# Review of a nanobody designed against bacterial thioredoxin

The nanobody covered a patch of bacterial thioredoxin built mostly from loops, where the tryptophan beside the active-site cysteines adjoined an accessible stretch of backbone. All structures were computer-generated, and effects on binding were predicted from those modelled interfaces rather than measured.

Target sequence: MNVIELTNRTFSKIVAQNALVVVDFWAEWCEPCKSFAKVIEQLAPKYSDVVFGSVDIDREQDLATDFAIRSVPTILILKQQVVVYADSGALTESVLTELIDQAKALDISKLTP

Starting nanobody: EVQLVESGGGLVQPGGSLRLSCTASGMIDNPNVMGWYRQAPGNQRELAATISSDGDTNYADSVKGRFTISRDKNTVYLQMNSLKPEDTAVYYCHLLRYITGGLIEFYWGQGTQVTVSS

Co-folded model of the target and the binder:
């Protein structure tokens, strides 16, 4: 449970308040996005320490522009407000699990100037 | 890379007509879906009309019977008749390209203002 809808008004607060956030950019006209959303829904209960969010790119045009989203589905993973993964395409549950585990292990202090 | 160039907006009296056009340029021919969305002040962007490369059309209920969408490969047209003040909005050209692997690329134009004075 617990994929939350992110908007231009709530995005920064959620990202600031949570160490690890996984964001799914989607659109109503995107059928592959619906299949990927089910993967996320299946995975989310396994990670109580990760916030899973969704962004409707037609409603949240500023967010889509800010992150240069040109295709859907697109996934971002943010750790401590730093984008550590960004790519287009639906991921399998096993690939997404591996990316989240890698993000948890990543030392952000080594990435900042 | 891909650019959408809109034209045809302007000021018109209620009951009047306008014809919008939009041409996709760059490295894209015959996109899978083209169309228009519109956004009135204070509202969210909403669908007005779309047309697929196969000619399938979709219209918002609010414009059915008054708007006609048509297309010639990478150029899409919107004939807007019997315009009403509630049609006042910025009209954005929209384009979808289907990619292998279930990925959908999308593009927006910069928008063209349509104003129907009451």
């Amino acid at each position: 449970m617990n994929v939350i809808e992110l908007t231009n008004r709530t995005f920064s607060k959620i990202v600031a308040q949570n160490a690890l956030v996984v964001v799914d950019f989607w659109a109503e006209w995107c059928e592959p996005c619906k299949s990927f959303a089910k993967v996320i829904e299946q995975l989310a209960p396994k990670y109580s320490d990760v916030v899973f969010g969704s962004v409707d790119i037609d409603r949240e045009q500023d967010l889509a522009t800010d992150f240069a989203i040109r295709s859907v589905p697109t996934i971002l993973i943010l750790k401590q407000q730093v984008v550590v993964y960004a790519d287009s395409g639906a991921l399998t549950e096993s690939v997404l699990t591996e990316l989240i585990d890698q993000a948890k292990a990543l030392d952000i202090s080594k990435l900042t100037p | 890379e891909v650019q959408l160039v809109e034209s045809g907006g302007g000021l018109v009296q209620p009951g009047g007509s306008l014809r919008l056009s939009c041409t996709a340029s760059g490295m894209i021919d015959n996109p899978n879906v083209m169309g228009w969305y519109r956004q009135a002040p204070g509202n969210q962007r909403e669908l007005a009309a779309t047309i697929s490369s196969d000619g399938d059309t979709n219209y918002a209920d609010s414009v059915k019977g008054r708007f006609t969408i048509s297309r010639d490969k990478n150029t899409v047209y919107l004939q807007m008749n019997s315009l009403k003040p509630e049609d006042t909005a910025v009209y954005y050209c929209h384009l979808l390209r289907y990619i292998t692997g279930g990925l959908i690329e999308f593009y927006w134009g910069q928008g063209t203002q349509v104003t129907v004075s009451s």

Numbering is sequential along each chain, with no antibody scheme applied. Initially, the binder's third complementarity-determining region (CDR3) gathered around target Trp29, while its Ile104 and Phe106 made backbone hydrogen bonds with target Val72 and Arg70, respectively. Each candidate was built from and compared with the baseline, the best design so far.

## 1. Positions 96 and 102

With p.Leu96Tyr + p.Gly102Ser, the nanobody was predicted to bind better than the baseline. Binder Tyr96 rested against target Trp29 as leucine had, perhaps gaining from contact between aromatic rings. Binder Ser102 extended glycine's faint contacts to target Gly89 and Ala90, and binder Tyr98 settled against target Pro32. Both edits were carried forward, their separate contributions unknown.

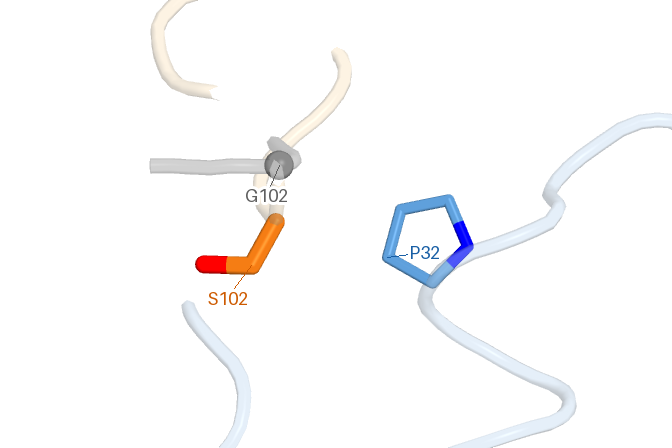
The p.Gly102Ser edit is shown with the old residue in gray, the new in orange and target Pro32 in blue. Dashes in these pictures mark polar contacts in a single prediction; the text goes by what most predictions agree on, which may be fewer bonds.

## 2. Positions 98, 103 and 106

The computed verdict on p.Tyr98Ile + p.Leu103Gln + p.Phe106Leu was strongly destabilizing for binding. No reliable pose emerged. Binder Phe106 had lain among target Trp29, Ile57 and Ile69 through Val72, a largely hydrophobic site that leucine may have underfilled, although the other edits also altered contacting residues.

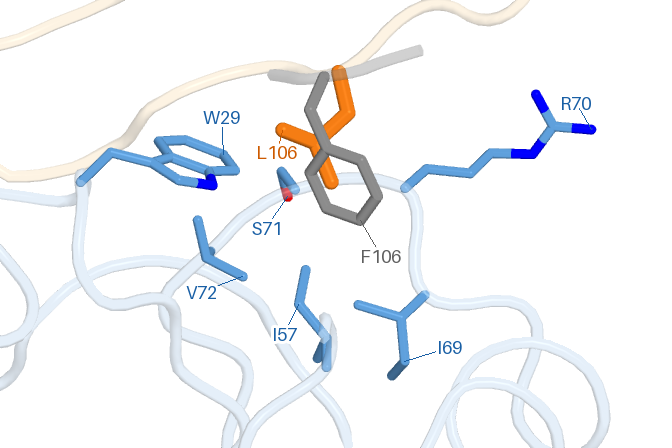
The p.Phe106Leu edit is shown with target Trp29, Ile57 and Ile69 through Val72.

## 3. Positions 103 and 106

The binder with p.Leu103Ile + p.Phe106His was predicted to underperform the baseline by a wide margin. It could not be placed confidently. Histidine, smaller and more polar than phenylalanine, plausibly suited the target's hydrophobic site poorly, while isoleucine's branching may have disturbed packing against target Ser71 and Ser88.

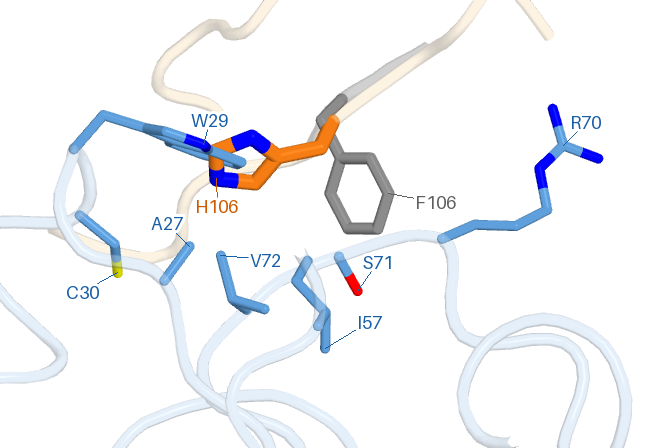
The p.Phe106His edit is overlaid on the earlier pose, with target Trp29, Ile57 and Val72.

## 4. Positions 96 and 101

Benchmarked against the baseline, p.Tyr96Lys + p.Gly101Ser ranked lower for predicted binding. Binder Lys96 exchanged ring packing on target Trp29 for a hydrogen bond to its backbone, while Ser101, like glycine, only grazed target Pro32. Binder Tyr37 gained contact with target Trp29, but binder Arg45, Tyr98 and Ile104 lost their packing on target Gln61, Pro32 and Trp29, respectively. The losses probably outweighed the gains.

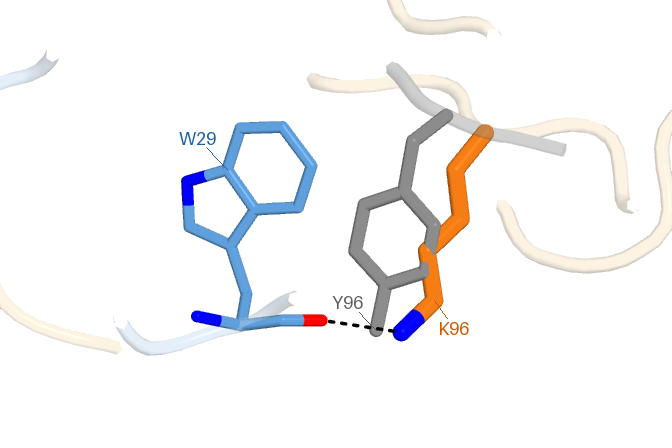
The p.Tyr96Lys edit appears beside target Trp29.

## 5. Positions 96 and 103

With p.Tyr96Asn + p.Leu103Phe, the nanobody was expected to be a far poorer binder than the baseline. Its position on the target was uncertain. Small, polar asparagine may have left target Trp29 less covered, but a misfit of phenylalanine near target Ser71 and Ser88 could not be excluded.

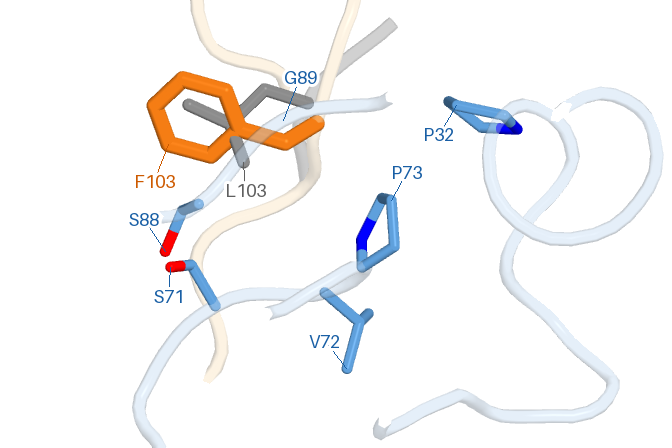
The p.Leu103Phe edit appears with target Ser71, Pro73 and Ser88.

## 6. Positions 101, 104 and 106

For p.Gly101Glu + p.Ile104Thr + p.Phe106His, the predicted effect on binding was severely destabilizing. No dependable complex was obtained. Binder Ile104 and Phe106 had both combined hydrophobic packing with backbone hydrogen bonds, so making them more polar may have loosened the center of the interface.

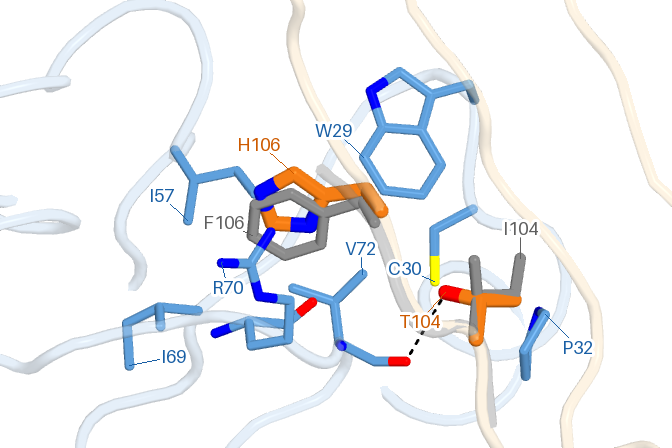
The p.Ile104Thr + p.Phe106His edits are drawn with target Trp29, Cys30, Arg70 and Val72.

## 7. Positions 106 and 107

The candidate with p.Phe106Tyr + p.Tyr107Glu was predicted to outbind the baseline. Binder Tyr106 kept phenylalanine's contacts and added a hydrogen bond to the backbone of target Ile69. Binder Glu107 replaced packing against target Arg70 with a salt bridge to that positively charged side chain. Either polar interaction could have explained the gain, and both edits were kept.

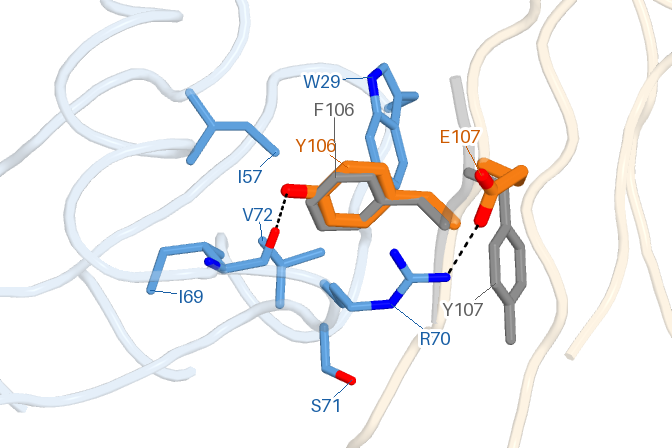
The p.Phe106Tyr + p.Tyr107Glu edits are drawn with target Trp29, Ile69 and Arg70.

## 8. Positions 102 and 106

Against the new baseline, p.Ser102Thr + p.Tyr106Thr ranked far lower for computed binding. Binder Thr102 preserved serine's packing and backbone bond with target Ala90. Binder Thr106 held on to target Trp29 and Arg70, backbone bond included, but no longer reached Ile57, Ile69, Ser71 or Val72. Backbone pairing apparently could not compensate for the missing ring.

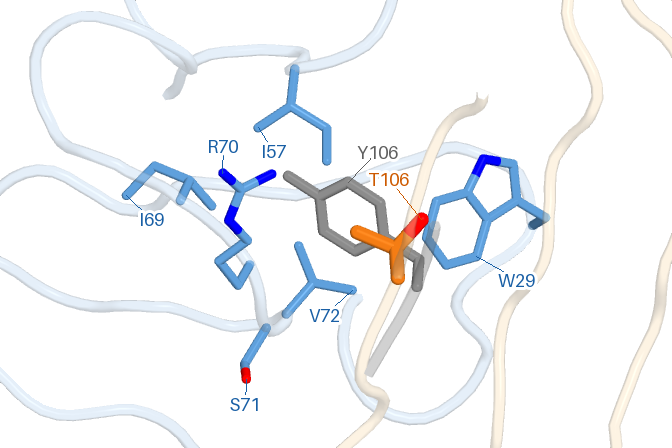
The p.Tyr106Thr edit is shown with target Trp29, Ile57, Ile69 and Arg70.

## 9. Positions 104 and 105

Introducing p.Ile104Thr + p.Glu105Ala gave a much poorer predicted binder than the baseline. Modelling found no convincing pose. Binder Ile104 had packed against target Trp29, Cys30, Pro32 and Val72, whereas Glu105 had only brushed target Arg70 and Ser71. A threonine hydroxyl in nonpolar surroundings was one possible cause, though neither edit was tested alone.

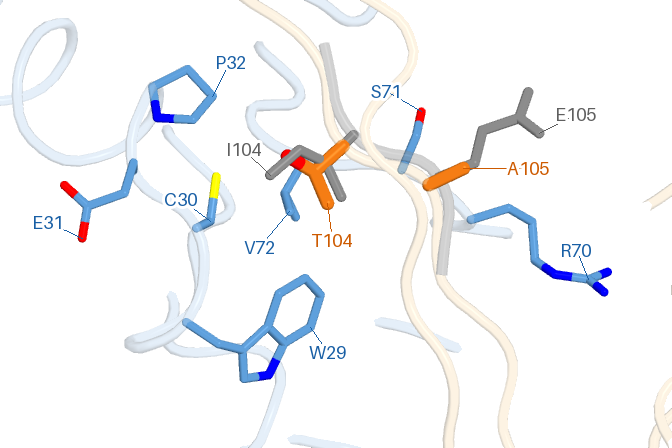
The p.Ile104Thr + p.Glu105Ala edits appear with target Trp29, Pro32, Arg70 and Val72.

## 10. Positions 101 and 104

The computed verdict on p.Gly101Gln + p.Ile104Val was stabilizing for binding. Binder Val104 stayed against target Trp29, Cys30 and Pro32, and kept the backbone bond to target Val72 while losing packing there. Binder Gln101 merely skimmed target Pro32, as glycine had. These contacts did not explain the improvement. Both edits entered the baseline.

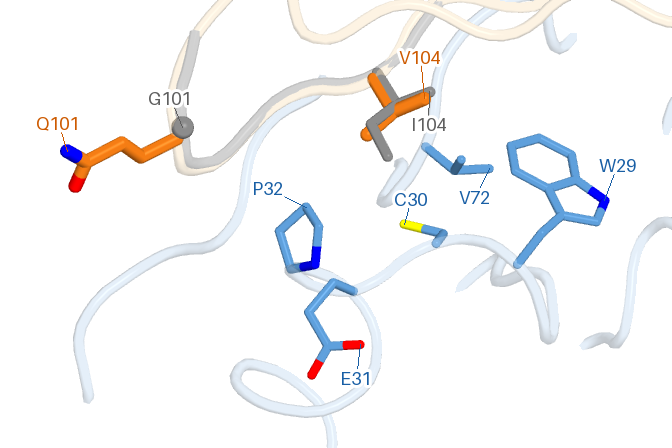
The p.Gly101Gln + p.Ile104Val edits appear with target Trp29, Cys30, Pro32 and Val72.

## 11. Positions 102 and 107

The binder with p.Ser102Ile + p.Glu107Asp was expected to underperform the baseline. Binder Ile102 retained the backbone bond to target Ala90 and added packing there, and binder Tyr98 gained packing on target Pro32. However, the shorter Asp107 lost the salt bridge to target Arg70 in this model, which may have outweighed those additions.

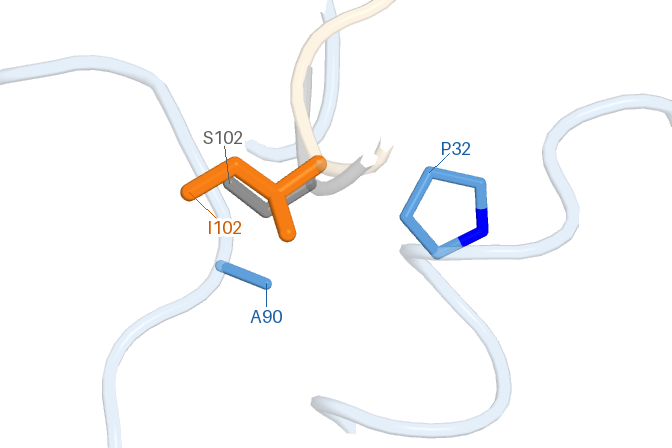
The p.Ser102Ile edit is shown with target Pro32 and Ala90.

## 12. Positions 98, 103 and 107

Compared with the baseline, p.Tyr98Ile + p.Leu103Glu + p.Glu107Asp ranked about equally for predicted binding. Binder Ile98 lost tyrosine's light contacts, while Glu103 traded packing on target Ser88 and Gly89 for packing on target Ser71 and hydrogen bonds to both serines. Binder Asp107 did bridge to target Arg70 here, so aspartate was not inherently too short. Gains and losses may have cancelled, and the baseline stayed unchanged.

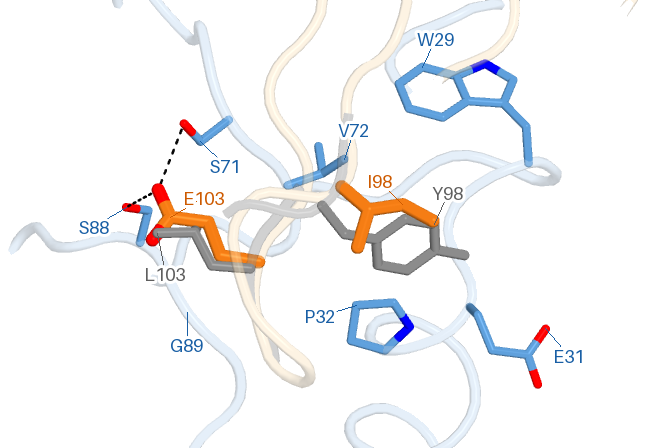
The p.Tyr98Ile + p.Leu103Glu edits are drawn with target Pro32, Ser71 and Ser88.

## 13. Positions 58, 96 and 106

With p.Asn58Lys + p.Tyr96Glu + p.Tyr106His, the nanobody was predicted to bind far more poorly than the baseline. No trustworthy pose resulted. Binder Asn58, in CDR2, had made no consistent target contact, so suspicion fell on the replacement of both tyrosines beside target Trp29 with more polar residues.

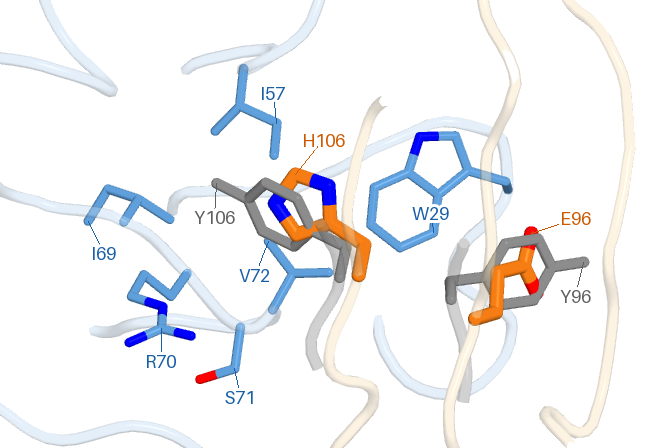
The p.Tyr96Glu + p.Tyr106His edits are drawn with target Trp29, Ile57 and Ile69.

## 14. Positions 104 and 106

For p.Val104Ser + p.Tyr106Trp, the modelled effect on binding was strongly destabilizing. The binding geometry remained unresolved. Serine offered little hydrophobic surface to target Trp29, Cys30 and Pro32. Tryptophan lacked the hydroxyl that had bonded to target Ile69 and may have been too bulky. Either edit could have been responsible.

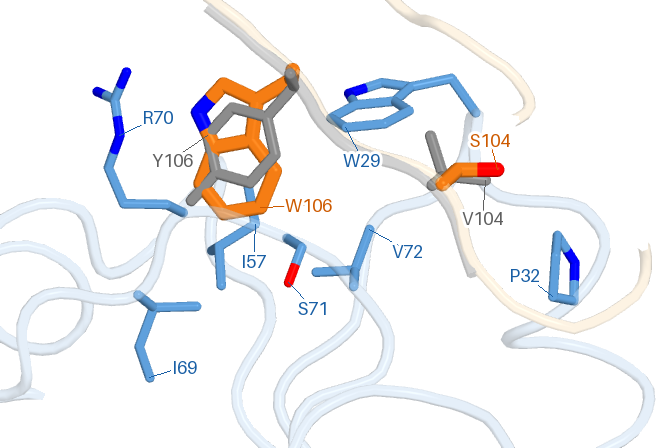
The p.Val104Ser + p.Tyr106Trp edits appear with target Trp29, Pro32, Ile69 and Val72.

## 15. Positions 57, 101 and 103

The candidate with p.Thr57Ile + p.Gln101Asp + p.Leu103Tyr was predicted to outbind the baseline. Binder Tyr103 covered target Ser71 as well as Ser88 and Gly89, suggesting that a broad ring suited these small residues. Binder position 57 still had no steady contact, and 101 still only grazed target Pro32.

Elsewhere, binder Tyr98 and Ser102 gained packing on target Pro32 and Gly89, respectively. Binder Gln44 stopped packing against target Arg59, as did binder Val104 against target Trp29 and Pro32. No single edit could be credited, and all were carried forward.

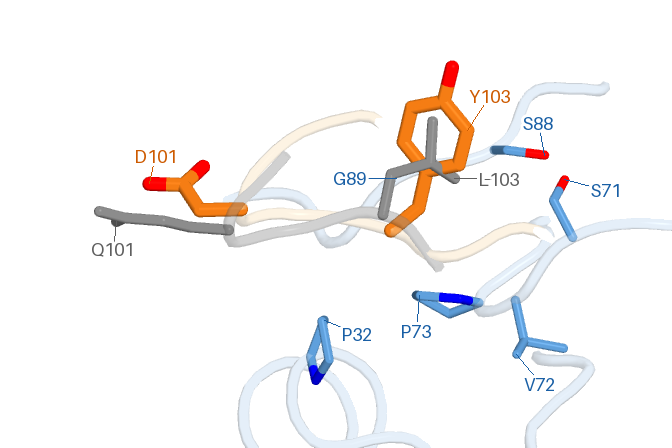
The p.Gln101Asp + p.Leu103Tyr edits appear with target Pro32, Ser71, Ser88 and Gly89.

## 16. Positions 98 and 105

Benchmarked against that baseline, p.Tyr98His + p.Glu105Asn ranked far lower for predicted binding. Binder His98 lost tyrosine's packing on target Pro32. Binder Asn105 formed hydrogen bonds to target Ser71 and the Arg70 backbone, where glutamate had made little contact, and binder Val104 regained target Trp29. Removing a negative charge near target Arg70 may have mattered, but the contacts did not account for so large a drop.

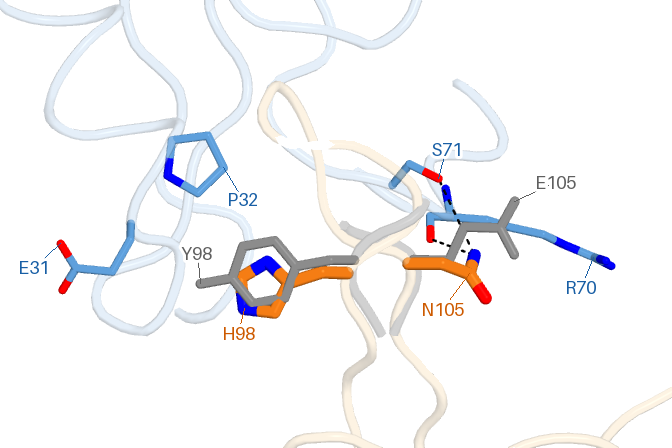
The p.Tyr98His + p.Glu105Asn edits are shown with target Glu31, Pro32, Arg70 and Ser71.

## 17. Positions 102 and 106

Introducing p.Ser102Gly + p.Tyr106Phe gave a poorer predicted binder than the baseline. Both positions kept their backbone pairing, but binder Gly102 lost packing on target Gly89 and Ala90, and Phe106 lost the hydroxyl's bond to target Ile69. Binder Gln44 also lost a hydrogen bond to target Arg59, although Val104 regained target Trp29. The serine side chain, the tyrosine hydroxyl or both had probably been contributing.

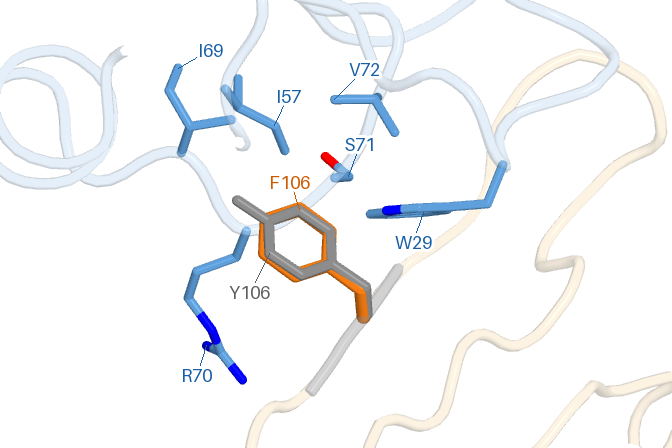
The p.Tyr106Phe edit is drawn with target Trp29, Ile69 and Arg70.

## 18. Positions 102 and 106

The computed verdict on p.Ser102Gly + p.Tyr106Asp was severely destabilizing for binding. No reliable pose was found. This candidate differed from the previous one only at binder position 106, which implicated aspartate in the larger decline. A short, charged side chain would probably be costly to bury among target Trp29, Ile57 and Ile69.

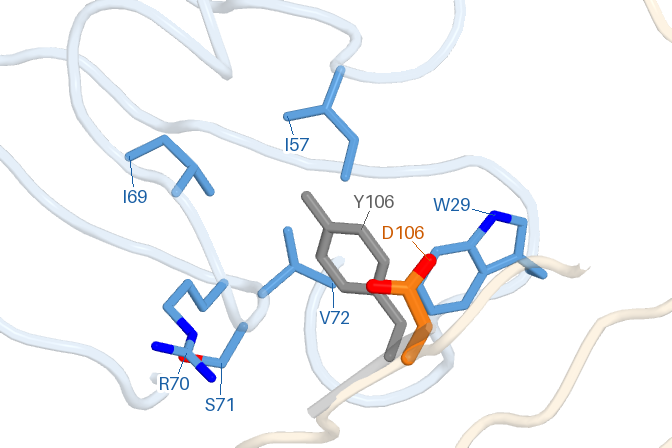
The p.Tyr106Asp edit is drawn with target Trp29, Ile57, Ile69 and Val72.

## The best design

Candidate 15 was the best overall, with a confidently modelled interface and far better predicted binding than the start. It carried p.Thr57Ile + p.Leu96Tyr + p.Gly101Asp + p.Gly102Ser + p.Leu103Tyr + p.Ile104Val + p.Phe106Tyr + p.Tyr107Glu.

Final sequence: EVQLVESGGGLVQPGGSLRLSCTASGMIDNPNVMGWYRQAPGNQRELAATISSDGDINYADSVKGRFTISRDKNTVYLQMNSLKPEDTAVYYCHLYRYITDSYVEYEWGQGTQVTVSS

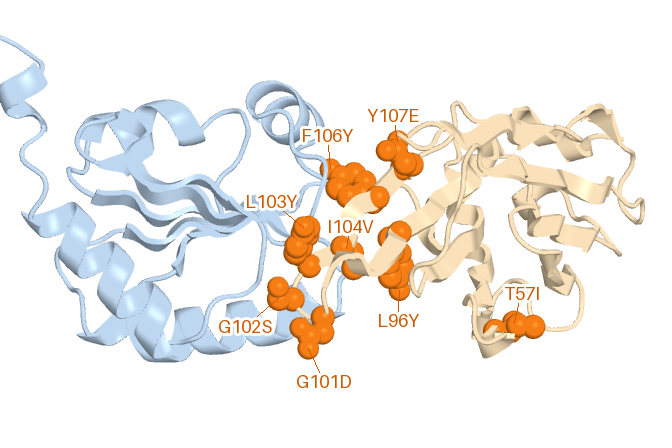
The final complex is shown with the target pale blue, the binder pale orange and side chains that differ from the start as orange spheres.

## What this target wants from a binder

The predictions favored a CDR3 whose backbone paired with target Ala90, Val72 and Arg70 through binder positions 102, 104 and 106. The clearest side-chain preference was tyrosine at 106, filling the hydrophobic site and bonding to the backbone of target Ile69, with phenylalanine the nearest alternative.

Around it, the favored binder set tyrosines at 96, 98 and 103 against target Trp29, Pro32 and the Ser71/Ser88 surface, respectively. It had serine at 102, an aliphatic residue at 104, and glutamates at 105 and 107, the latter bridging to target Arg70. Binder positions 57 and 101 made little or no contact.

The predictions argued against small, charged or oversized residues at binder position 106, as well as leucine or histidine there. They also disfavored serine or threonine at 104, and lysine, asparagine or glutamate at 96. Because edits came in groups, most of these preferences remained inferences. New hydrogen bonds accompanied better predicted binding when the aromatic packing was preserved.